# Side-chain swaps in an antibody Fv against Burkholderia immunity protein 22

The target was immunity protein 22 of a Burkholderia polymorphic toxin system, possibly a single domain of it. Its site spanned strands, loops and helical segments, mixing acidic side chains with aromatic ones.

Target sequence: MEKANKVSVWVGKFTDDDDLTDYIENAYDENGDSFNQFRDDTGIDWFDDGFREADMLQPDLSLRENLVGFSWIDSFADVLILQLEAMRSADDNGLILLYNFQYENAESVRPASRVRFVGTFDFQT

Starting Fv: VH: EVKLQQSGAELVKPGASVKLSCTASGFTSFFRYLHWVKQRPGQGLEWIGRIHTRSGSTKYDPKFQGKATITVDMYSNIAYLRLTSLTSEDTAVYYCGRYQVPYPLDLWGAGTTVTVSS VL: DIELTQSPSSVPVTLGESVSISCRSSTSLQHPGGNNYLYWFLQRPGQSPQLLIYYATNLLSGVSDRFSGSGSGTDFTLRISRVEAGDFGVYYCLQYTEYSVTFGSGTKLEIK

Folding the sequences together gives this model.
């Protein structure tokens, strides 16, 4: 849930930038109701789109090189890299970050979820 | 301290092209979105466009489509603005700026003055 | 296309007075979480613009609490209490989304 100076991180498998974008952006049905596959998979009711960052991981780059440019990354990169090294599979080629957000649903993620929770980290602005 | 360093003033002839640069310094932070903004003498701010630095994906204000091209060299942390077919209407200060969650344009370069004169 | 209309275009102010400036959007800037995608900048003479307020009401770190932002949806106000010499310049509102960026026309704050 919303939590100052926390960033929650997920990994998943995506075919390209457009696939990742479609996964994380709101879409609307014929009744005007919004849906969001990332929210459905993670069980998150709401998050601030302005606090979401996501990108594809380039296989030719190190994890540290891939993390360059995420907001405030220098304040948590080392801890994030250690966790990614411990749990990321070769198939995980996309990264999703929610800033100012503490994820509390990690044990209830659907079996068909496209993403796996990496952890929640402290960041400093 | 992260800073955006912009290239020096340009004096150019009508019809020419110019390429402006914006370099991130401070060594520990890199940004994913970089924006360019135009300001004519005595006028307001006009958004030109932005680039996603990892993918090279760009978006432009329709007024600048075909006039401006934004590119980036990710390894050097340099972004570029190329302006073509210059006219007197292109005489302006051009700023680069970054986005960092949740702060759009929280850091600006000092601007590059382009003067188009015959 | 989102349009931002600022008023007034210019306002003369005496040091120590308070002033309010307005920004109106052609469409609502509020998202379902309640935040408004509206920002305020000050450009002092000869300088680059400086971000003052994000999400309509939140002061950036290091910005004086003499500045306050208010409003929601389409109507937004920047208030400056006890105007100081460093407050003179042009104020811009900005809307920022992943799809578009628009600056307002500007409001010049000048010495009366």
């Amino acid at each position: 849930m919303e939590k100052a100076n926390k960033v929650s991180v997920w990994v998943g498998k995506f075919t390209d930038d457009d696939d990742l974008t479609d996964y994380i952006e709101n879409a609307y049905d014929e009744n005007g109701d919004s849906f969001n596959q990332f929210r459905d998979d993670t069980g998150i009711d709401w998050f601030d789109d302005g606090f979401r960052e996501a990108d594809m991981l380039q296989p030719d780059l190190s994890l540290r090189e891939n993390l360059v440019g995420f907001s405030w990354i220098d304040s948590f990169a080392d801890v994030l890299i250690l966790q990614l090294e411990a749990m990321r599979s070769a198939d995980d080629n996309g990264l999703i970050l929610l800033y100012n957000f503490q994820y509390e649903n990690a044990e209830s993620v659907r079996p068909a979820s496209r993403v796996r929770f990496v952890g929640t980290f402290d960041f400093q602005t | 301290e992260v800073k955006l360093q912009q290239s020096g003033a340009e004096l150019v002839k009508p019809g020419a092209s110019v390429k402006l640069s914006c370099t991130a310094s401070g060594f520990t932070s890199f940004f994913r979105y970089l924006h360019w903004v135009k300001q004519r003498p005595g006028q307001g701010l006009e958004w030109i466009g932005r680039i996603h630095t990892r993918s090279g994906s760009t978006k432009y204000d329709p007024k600048f489509q075909g006039k401006a091209t934004i590119t980036v060299d990710m390894y050097s942390n340099i972004a570029y603005l190329r302006l073509t077919s210059l006219t007197s209407e292109d005489t302006a200060v051009y700023y680069c700026g970054r986005y960092q969650v949740p702060y759009p344009l929280d850091l600006w370069g000092a601007g590059t003055t382009v003067t188009v004169s015959s | 296309d989102i349009e931002l209309t600022q008023s007034p275009s210019s306002v003369p102010v005496t040091l120590g007075e308070s002033v309010s400036i307005s920004c109106r959007s052609s469409t609502s800037l509020q998202h379902p979480g309640g935040n408004n995608y509206l920002y305020w900048f000050l450009q002092r003479p000869g300088q680059s613009p400086q971000l003052l307020i994000y999400y309509a009401t939140n002061l950036l770190s290091g910005v004086s609490d003499r500045f306050s932002g208010s409003g929601s949806g389409t109507d937004f106000t920047l208030r400056i209490s006890r105007v100081e010499a460093g407050d003179f310049g042009v104020y811009y509102c900005l809307q920022y989304t992943e799809y578009s960026v628009t600056f307002g026309s500007g409001t010049k704050l000048e010495i009366k």

All structures and binding outcomes here came from computational prediction, and none was measured. Numbering runs sequentially along each chain, not by a standard antibody scheme. Binder residues are marked VH or VL, and unmarked residues are the target's. Each mutant was compared with the baseline, the best design up to that point.

## VH Tyr103Leu

This mutant ranked level with the starting design, which remained the baseline. In CDR-H3, the tyrosine had rested against the target's Trp72, whereas leucine found no lasting contact. Elsewhere, VH Ser55 came to lie against Asp17. The aromatic contact therefore seemed dispensable, although the new one may have offset its loss.

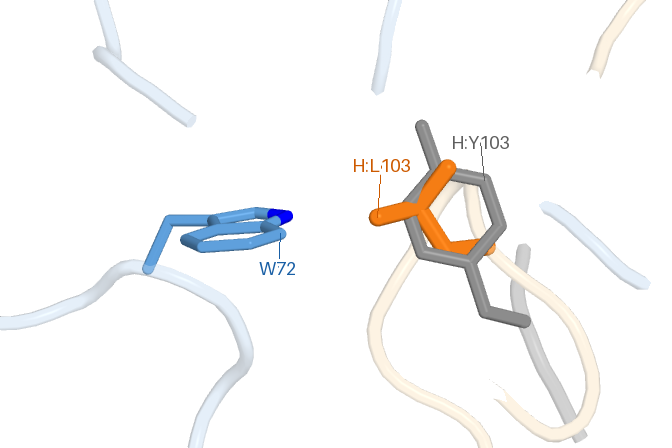
VH Tyr103Leu beside the target's Trp72, with the old side chain in gray, the new one in orange and target residues in blue. Each close-up shows one of several predicted models, with close polar atoms joined by dashes; the text counts only contacts that most of the models share.

## VH Val101Asn

The swap was computed to be unfavorable and was dropped. This CDR-H3 valine had nestled among the target's Phe51, Glu53, Ser71 and Tyr99, with its backbone hydrogen-bonded to Ser71 and Trp72. The mutant could not be placed reliably, so its contacts were unknown. A polar amide plausibly suited the partly aromatic pocket less well than a compact hydrophobic group.

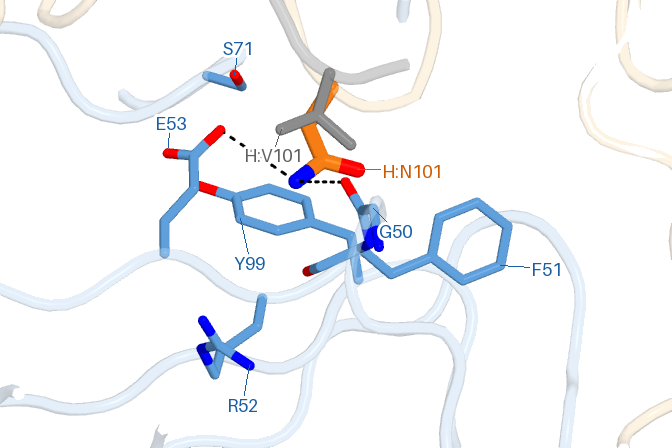
VH Val101Asn with the target's Gly50, Phe51, Arg52, Glu53, Ser71 and Tyr99.

## VL Tyr37Arg

No change in affinity was expected from this swap, and the baseline stood. The CDR-L1 tyrosine had only grazed Asp48, while arginine formed salt bridges with Asp48 and Asp49. The charges matched, but the cost of stripping water from them and ordering a long side chain may have canceled the benefit.

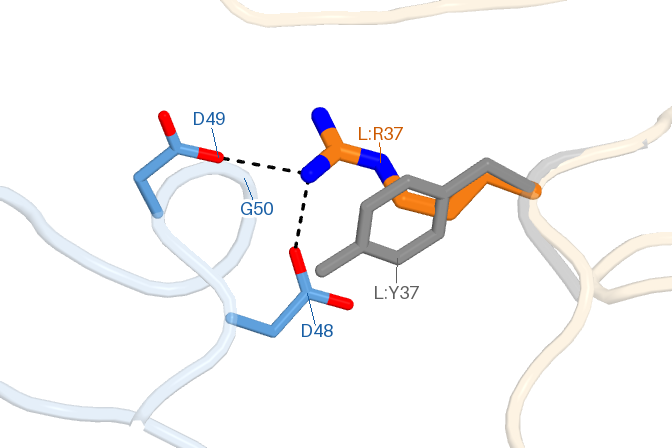
VL Tyr37Arg near the target's Asp48, Asp49 and Gly50, with the old binder superimposed on the new pose.

## VH His52Asn

This mutant ranked better and became the baseline. Histidine and asparagine at this CDR-H2 position both only brushed Asp55, so the contacts did not explain the gain. The smaller amide may have fitted more easily beside the carboxylate.

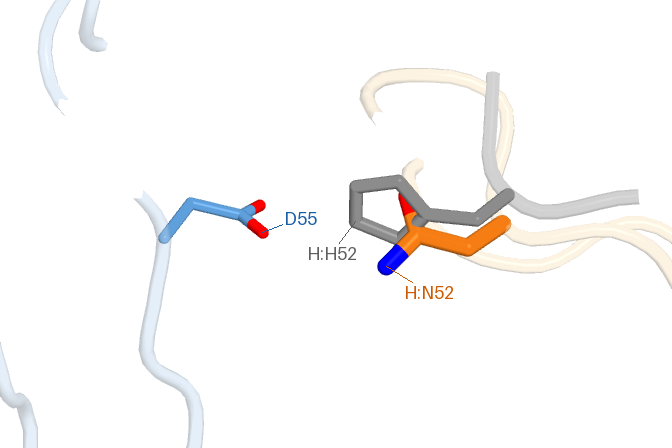
VH His52Asn next to the target's Asp55.

## VH Val101Ser

Serine was expected to reduce affinity, and valine was retained. The mutant preserved the backbone hydrogen bonds to Ser71 and Trp72, stayed against the target's Tyr99 and added a hydrogen bond to Glu53. It gave up valine's packing against Phe51, Glu53 and Ser71. With both polar replacements faring worse, nonpolar filling of this pocket appeared to matter more than an extra hydrogen bond.

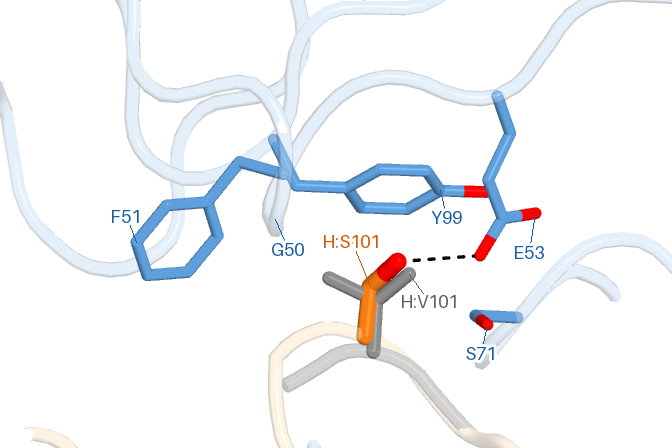
VH Val101Ser among the target's Gly50, Phe51, Glu53, Ser71 and Tyr99.

## VH Arg54Asn

The swap was computed to be neutral and was not kept. This CDR-H2 arginine had engaged Asp55 and Asn66 in the starting design, but in the current baseline it merely skimmed Asp55 and the stretch from Glu65 to Val68. Asparagine lay against Asp55 and hydrogen-bonded to it. The even exchange suggested that a positive charge was not required here.

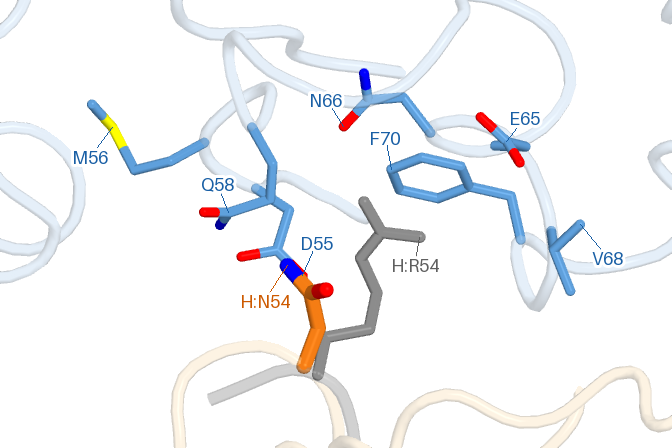
VH Arg54Asn with the target's Asp55, Met56, Gln58, Glu65, Asn66, Val68 and Phe70.

## VH Arg54His

Histidine was expected to enhance affinity, and it joined VH Asn52 in the baseline. In place of arginine's glancing contacts, it packed against Gln58 and Asn66 and hydrogen-bonded to the backbone of Met56, while its own backbone bonded to Gln58. A compact polar ring probably settled into this spot better than flexible arginine, while offering more packing surface than asparagine.

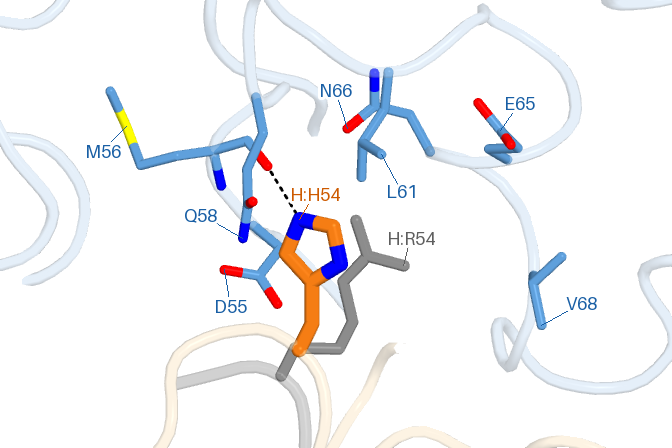
VH Arg54His with the target's Asp55, Met56, Gln58, Leu61, Glu65, Asn66 and Val68.

## VL Tyr55Asn

This mutant ranked worse, so the tyrosine stayed. From CDR-L2, it had hydrogen-bonded to Asp48 and leaned on Phe51. Asparagine lost the bond and scarcely reached Phe51, and a new contact between VL His31 and Asp48 did not make up the difference. A short polar side chain was probably a poor partner for the phenyl ring.

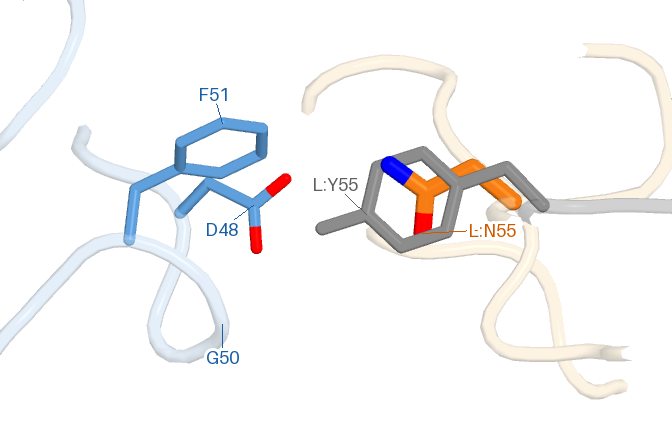
VL Tyr55Asn near the target's Asp48, Gly50 and Phe51.

## VH Tyr99Trp

The larger ring was computed to be unfavorable and was set aside. The CDR-H3 tyrosine had hydrogen-bonded to the backbone of Gly50, which tryptophan hardly met.

Contacts also shifted farther away. VH His54 lost its bond to Met56 and its packing on Gln58, and VL Asn35 traded its bond to Asp48 for one to Glu2. VH Tyr33 gained packing on Glu53, and VH Lys59 a salt bridge to Glu25. The bulkier indole, lacking tyrosine's hydroxyl, may have nudged the whole Fv out of position.

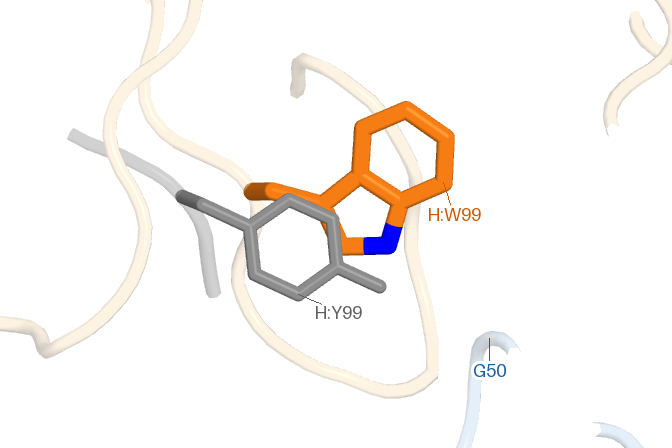
VH Tyr99Trp beside the target's Gly50.

## VL His31Asn

The mutant ranked better and was adopted as the baseline. This CDR-L1 histidine had touched Trp46 in the starting design but by now had no persistent contact. Asparagine packed against Trp46 and hydrogen-bonded to Asp48, while VL Asn35 lost its own bond to that aspartate. The small amide seemed well sized to serve the ring and the carboxylate together.

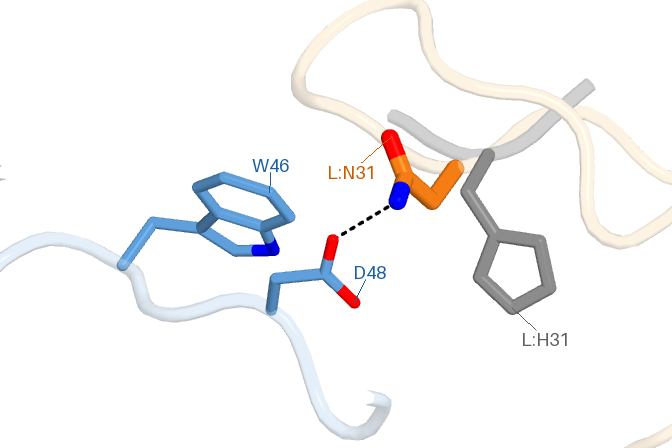
VL His31Asn with the target's Trp46 and Asp48.

## VH Arg32His

This swap was expected to reduce affinity sharply and was rejected. The CDR-H1 arginine had formed a salt bridge with Asp55 and hydrogen bonds to the backbone of Asn66 and Val68. Histidine kept the packing on Gly69 and Phe70 and the main-chain bond to Gly69. It lay against Asp55 with a hydrogen bond in place of the salt bridge, and it no longer bonded to Asn66 or Val68.

CDR-H2 changed too: VH Asn52 lost the hydrogen bond it made to Asp55 in this baseline, and VH His54 moved against Asp55, losing its Met56 bond and Asn66 packing. Arginine's reach, charge and multiple donors apparently organized this whole region.

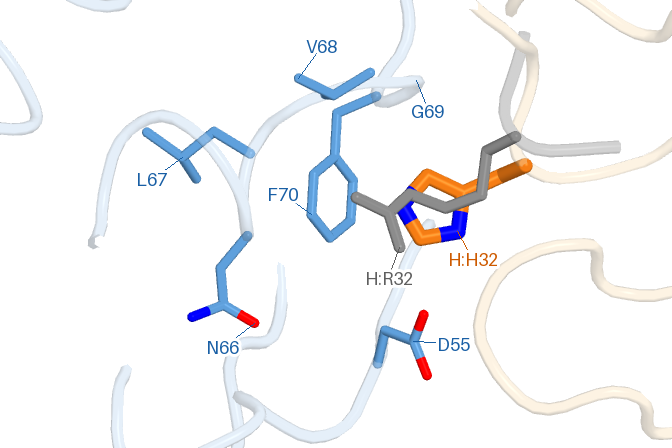
VH Arg32His with the target's Asp55, Asn66, Leu67, Val68, Gly69 and Phe70.

## VL Tyr55Leu

Leucine ranked on a par with tyrosine, leaving the baseline unchanged. It maintained the packing on Phe51 but surrendered the hydrogen bond and packing with Asp48. VL Asn35 regained its bond to Asp48, and VL Glu98 was no longer close to the like-charged Asp49, either of which may have compensated. Set beside the earlier asparagine mutant, made on a different baseline, this suggested that covering Phe51 was the position's main job.

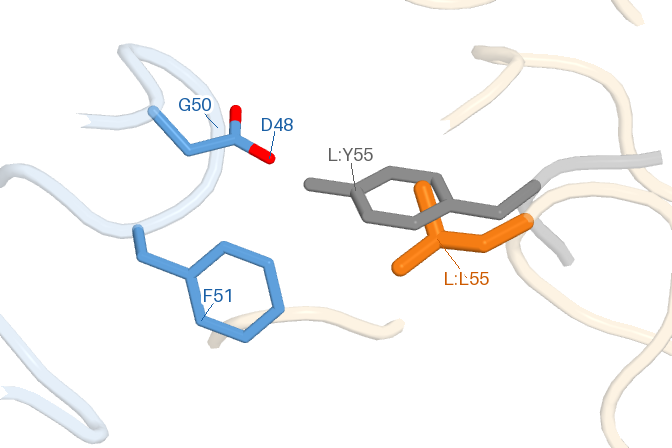
VL Tyr55Leu near the target's Asp48, Gly50 and Phe51.

## VL Tyr99Asn

The computed effect was negligible, and the swap was not carried forward. This CDR-L3 tyrosine had packed against Glu25 and hydrogen-bonded to it, whereas asparagine made only fleeting contact. VH His54 picked up packing on Asp55, and VL Glu98 again drew away from Asp49. The Glu25 contact thus appeared either minor or easily offset.

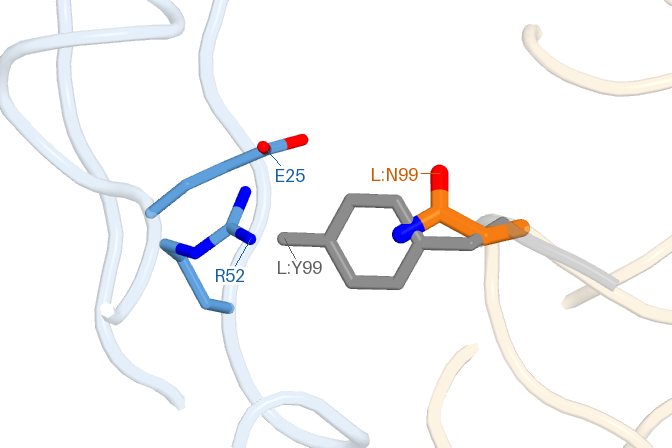
VL Tyr99Asn with the target's Glu25 and Arg52.

## VL Asn35Ser

Expected affinity was essentially unchanged, and so was the baseline. With VL Asn31 in place, this CDR-L1 asparagine only grazed Asp48, and serine had no stable contact at all. There was probably little here to lose.

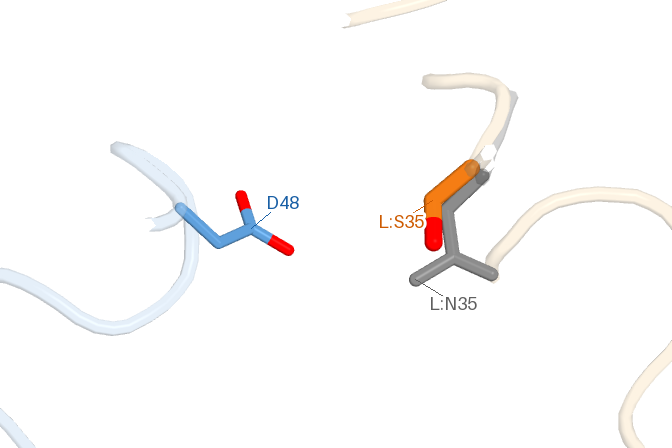
VL Asn35Ser near the target's Asp48.

## VL Gly33Lys

This mutant ranked about the same and was not adopted. Glycine in CDR-L1 had hardly met Trp46, while lysine lay against it, and VH His54 gained packing on Asp55. Lysine's aliphatic stem can suit an indole ring, but restraining so flexible a side chain may have cost as much as the contact returned.

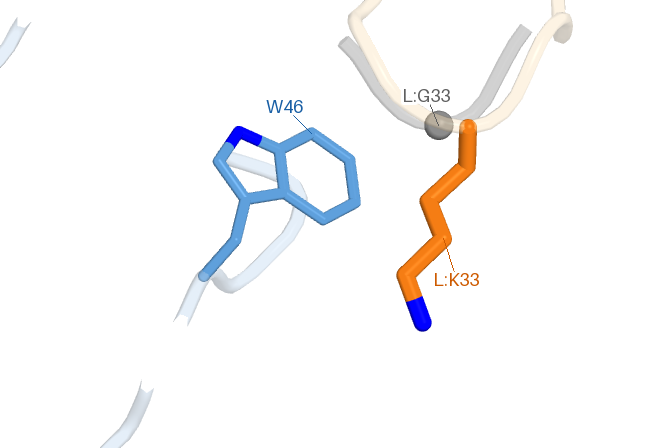
VL Gly33Lys beside the target's Trp46.

## VL Asn31Tyr

Tyrosine was computed to be unfavorable, so asparagine remained. The packing on Trp46 and the hydrogen bond to Asp48 both disappeared, and tyrosine held no dependable contact. VL Pro32 exchanged its packing on Trp46 for a backbone hydrogen bond.

The mutant ranked worse even though VL Asn35 bonded to Asp48, VH Phe30 gained a main-chain bond to Gly69 and VL Glu98 moved away from Asp49. Like histidine before it, the ring seemed to fit this spot less well than a small amide.

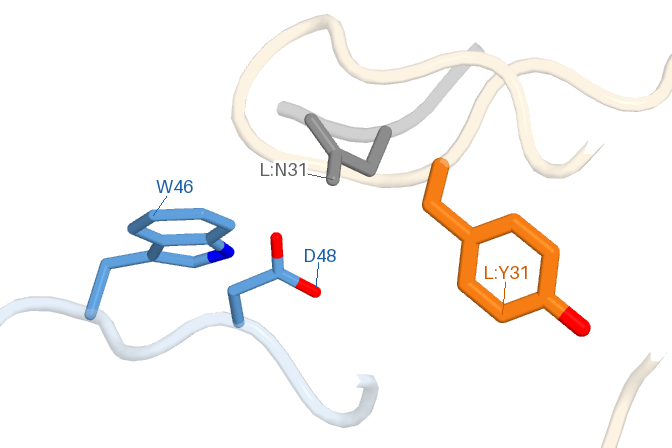
VL Asn31Tyr with the target's Trp46 and Asp48.

## The resulting design

The best design carried VH His52Asn/Arg54His and VL His31Asn. It ranked far better than the start, and its interface was predicted with confidence.

Final Fv: VH: EVKLQQSGAELVKPGASVKLSCTASGFTSFFRYLHWVKQRPGQGLEWIGRINTHSGSTKYDPKFQGKATITVDMYSNIAYLRLTSLTSEDTAVYYCGRYQVPYPLDLWGAGTTVTVSS VL: DIELTQSPSSVPVTLGESVSISCRSSTSLQNPGGNNYLYWFLQRPGQSPQLLIYYATNLLSGVSDRFSGSGSGTDFTLRISRVEAGDFGVYYCLQYTEYSVTFGSGTKLEIK

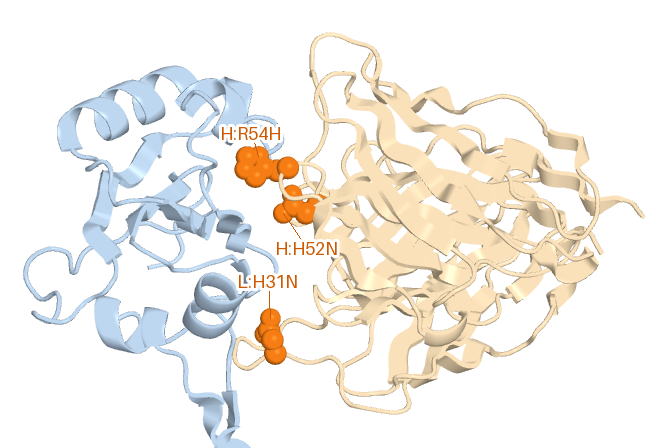
The final complex, with the target in pale blue, the binder in pale orange and the side chains that differ from the start as orange spheres.

## What this target wants from a binder

The predictions favored a long cationic side chain at VH Arg32, linking Asp55 to the backbone of Asn66 and Val68, and a compact hydrophobic one at VH Val101, between the target's Phe51, Glu53, Ser71 and Tyr99. They also favored tyrosine at VH 99, bonded to the Gly50 backbone, and tyrosine or leucine at VL 55 to cover Phe51.

Around that core, the computed gains came from modestly sized polar residues: VH Asn52 beside Asp55, VH His54 against Gln58 and Asn66, and VL Asn31 between Trp46 and Asp48. VH 103 and VL 33, 35, 37 and 99 tolerated the swaps tried without benefiting.

The predictions argued against histidine at VH 32, small polar residues at VH 101 or VL 55, tryptophan at VH 99 and tyrosine at VL 31. Although the site was acidic, extra positive charge in CDR-L1 brought no predicted gain, and a close fit appeared to count for more.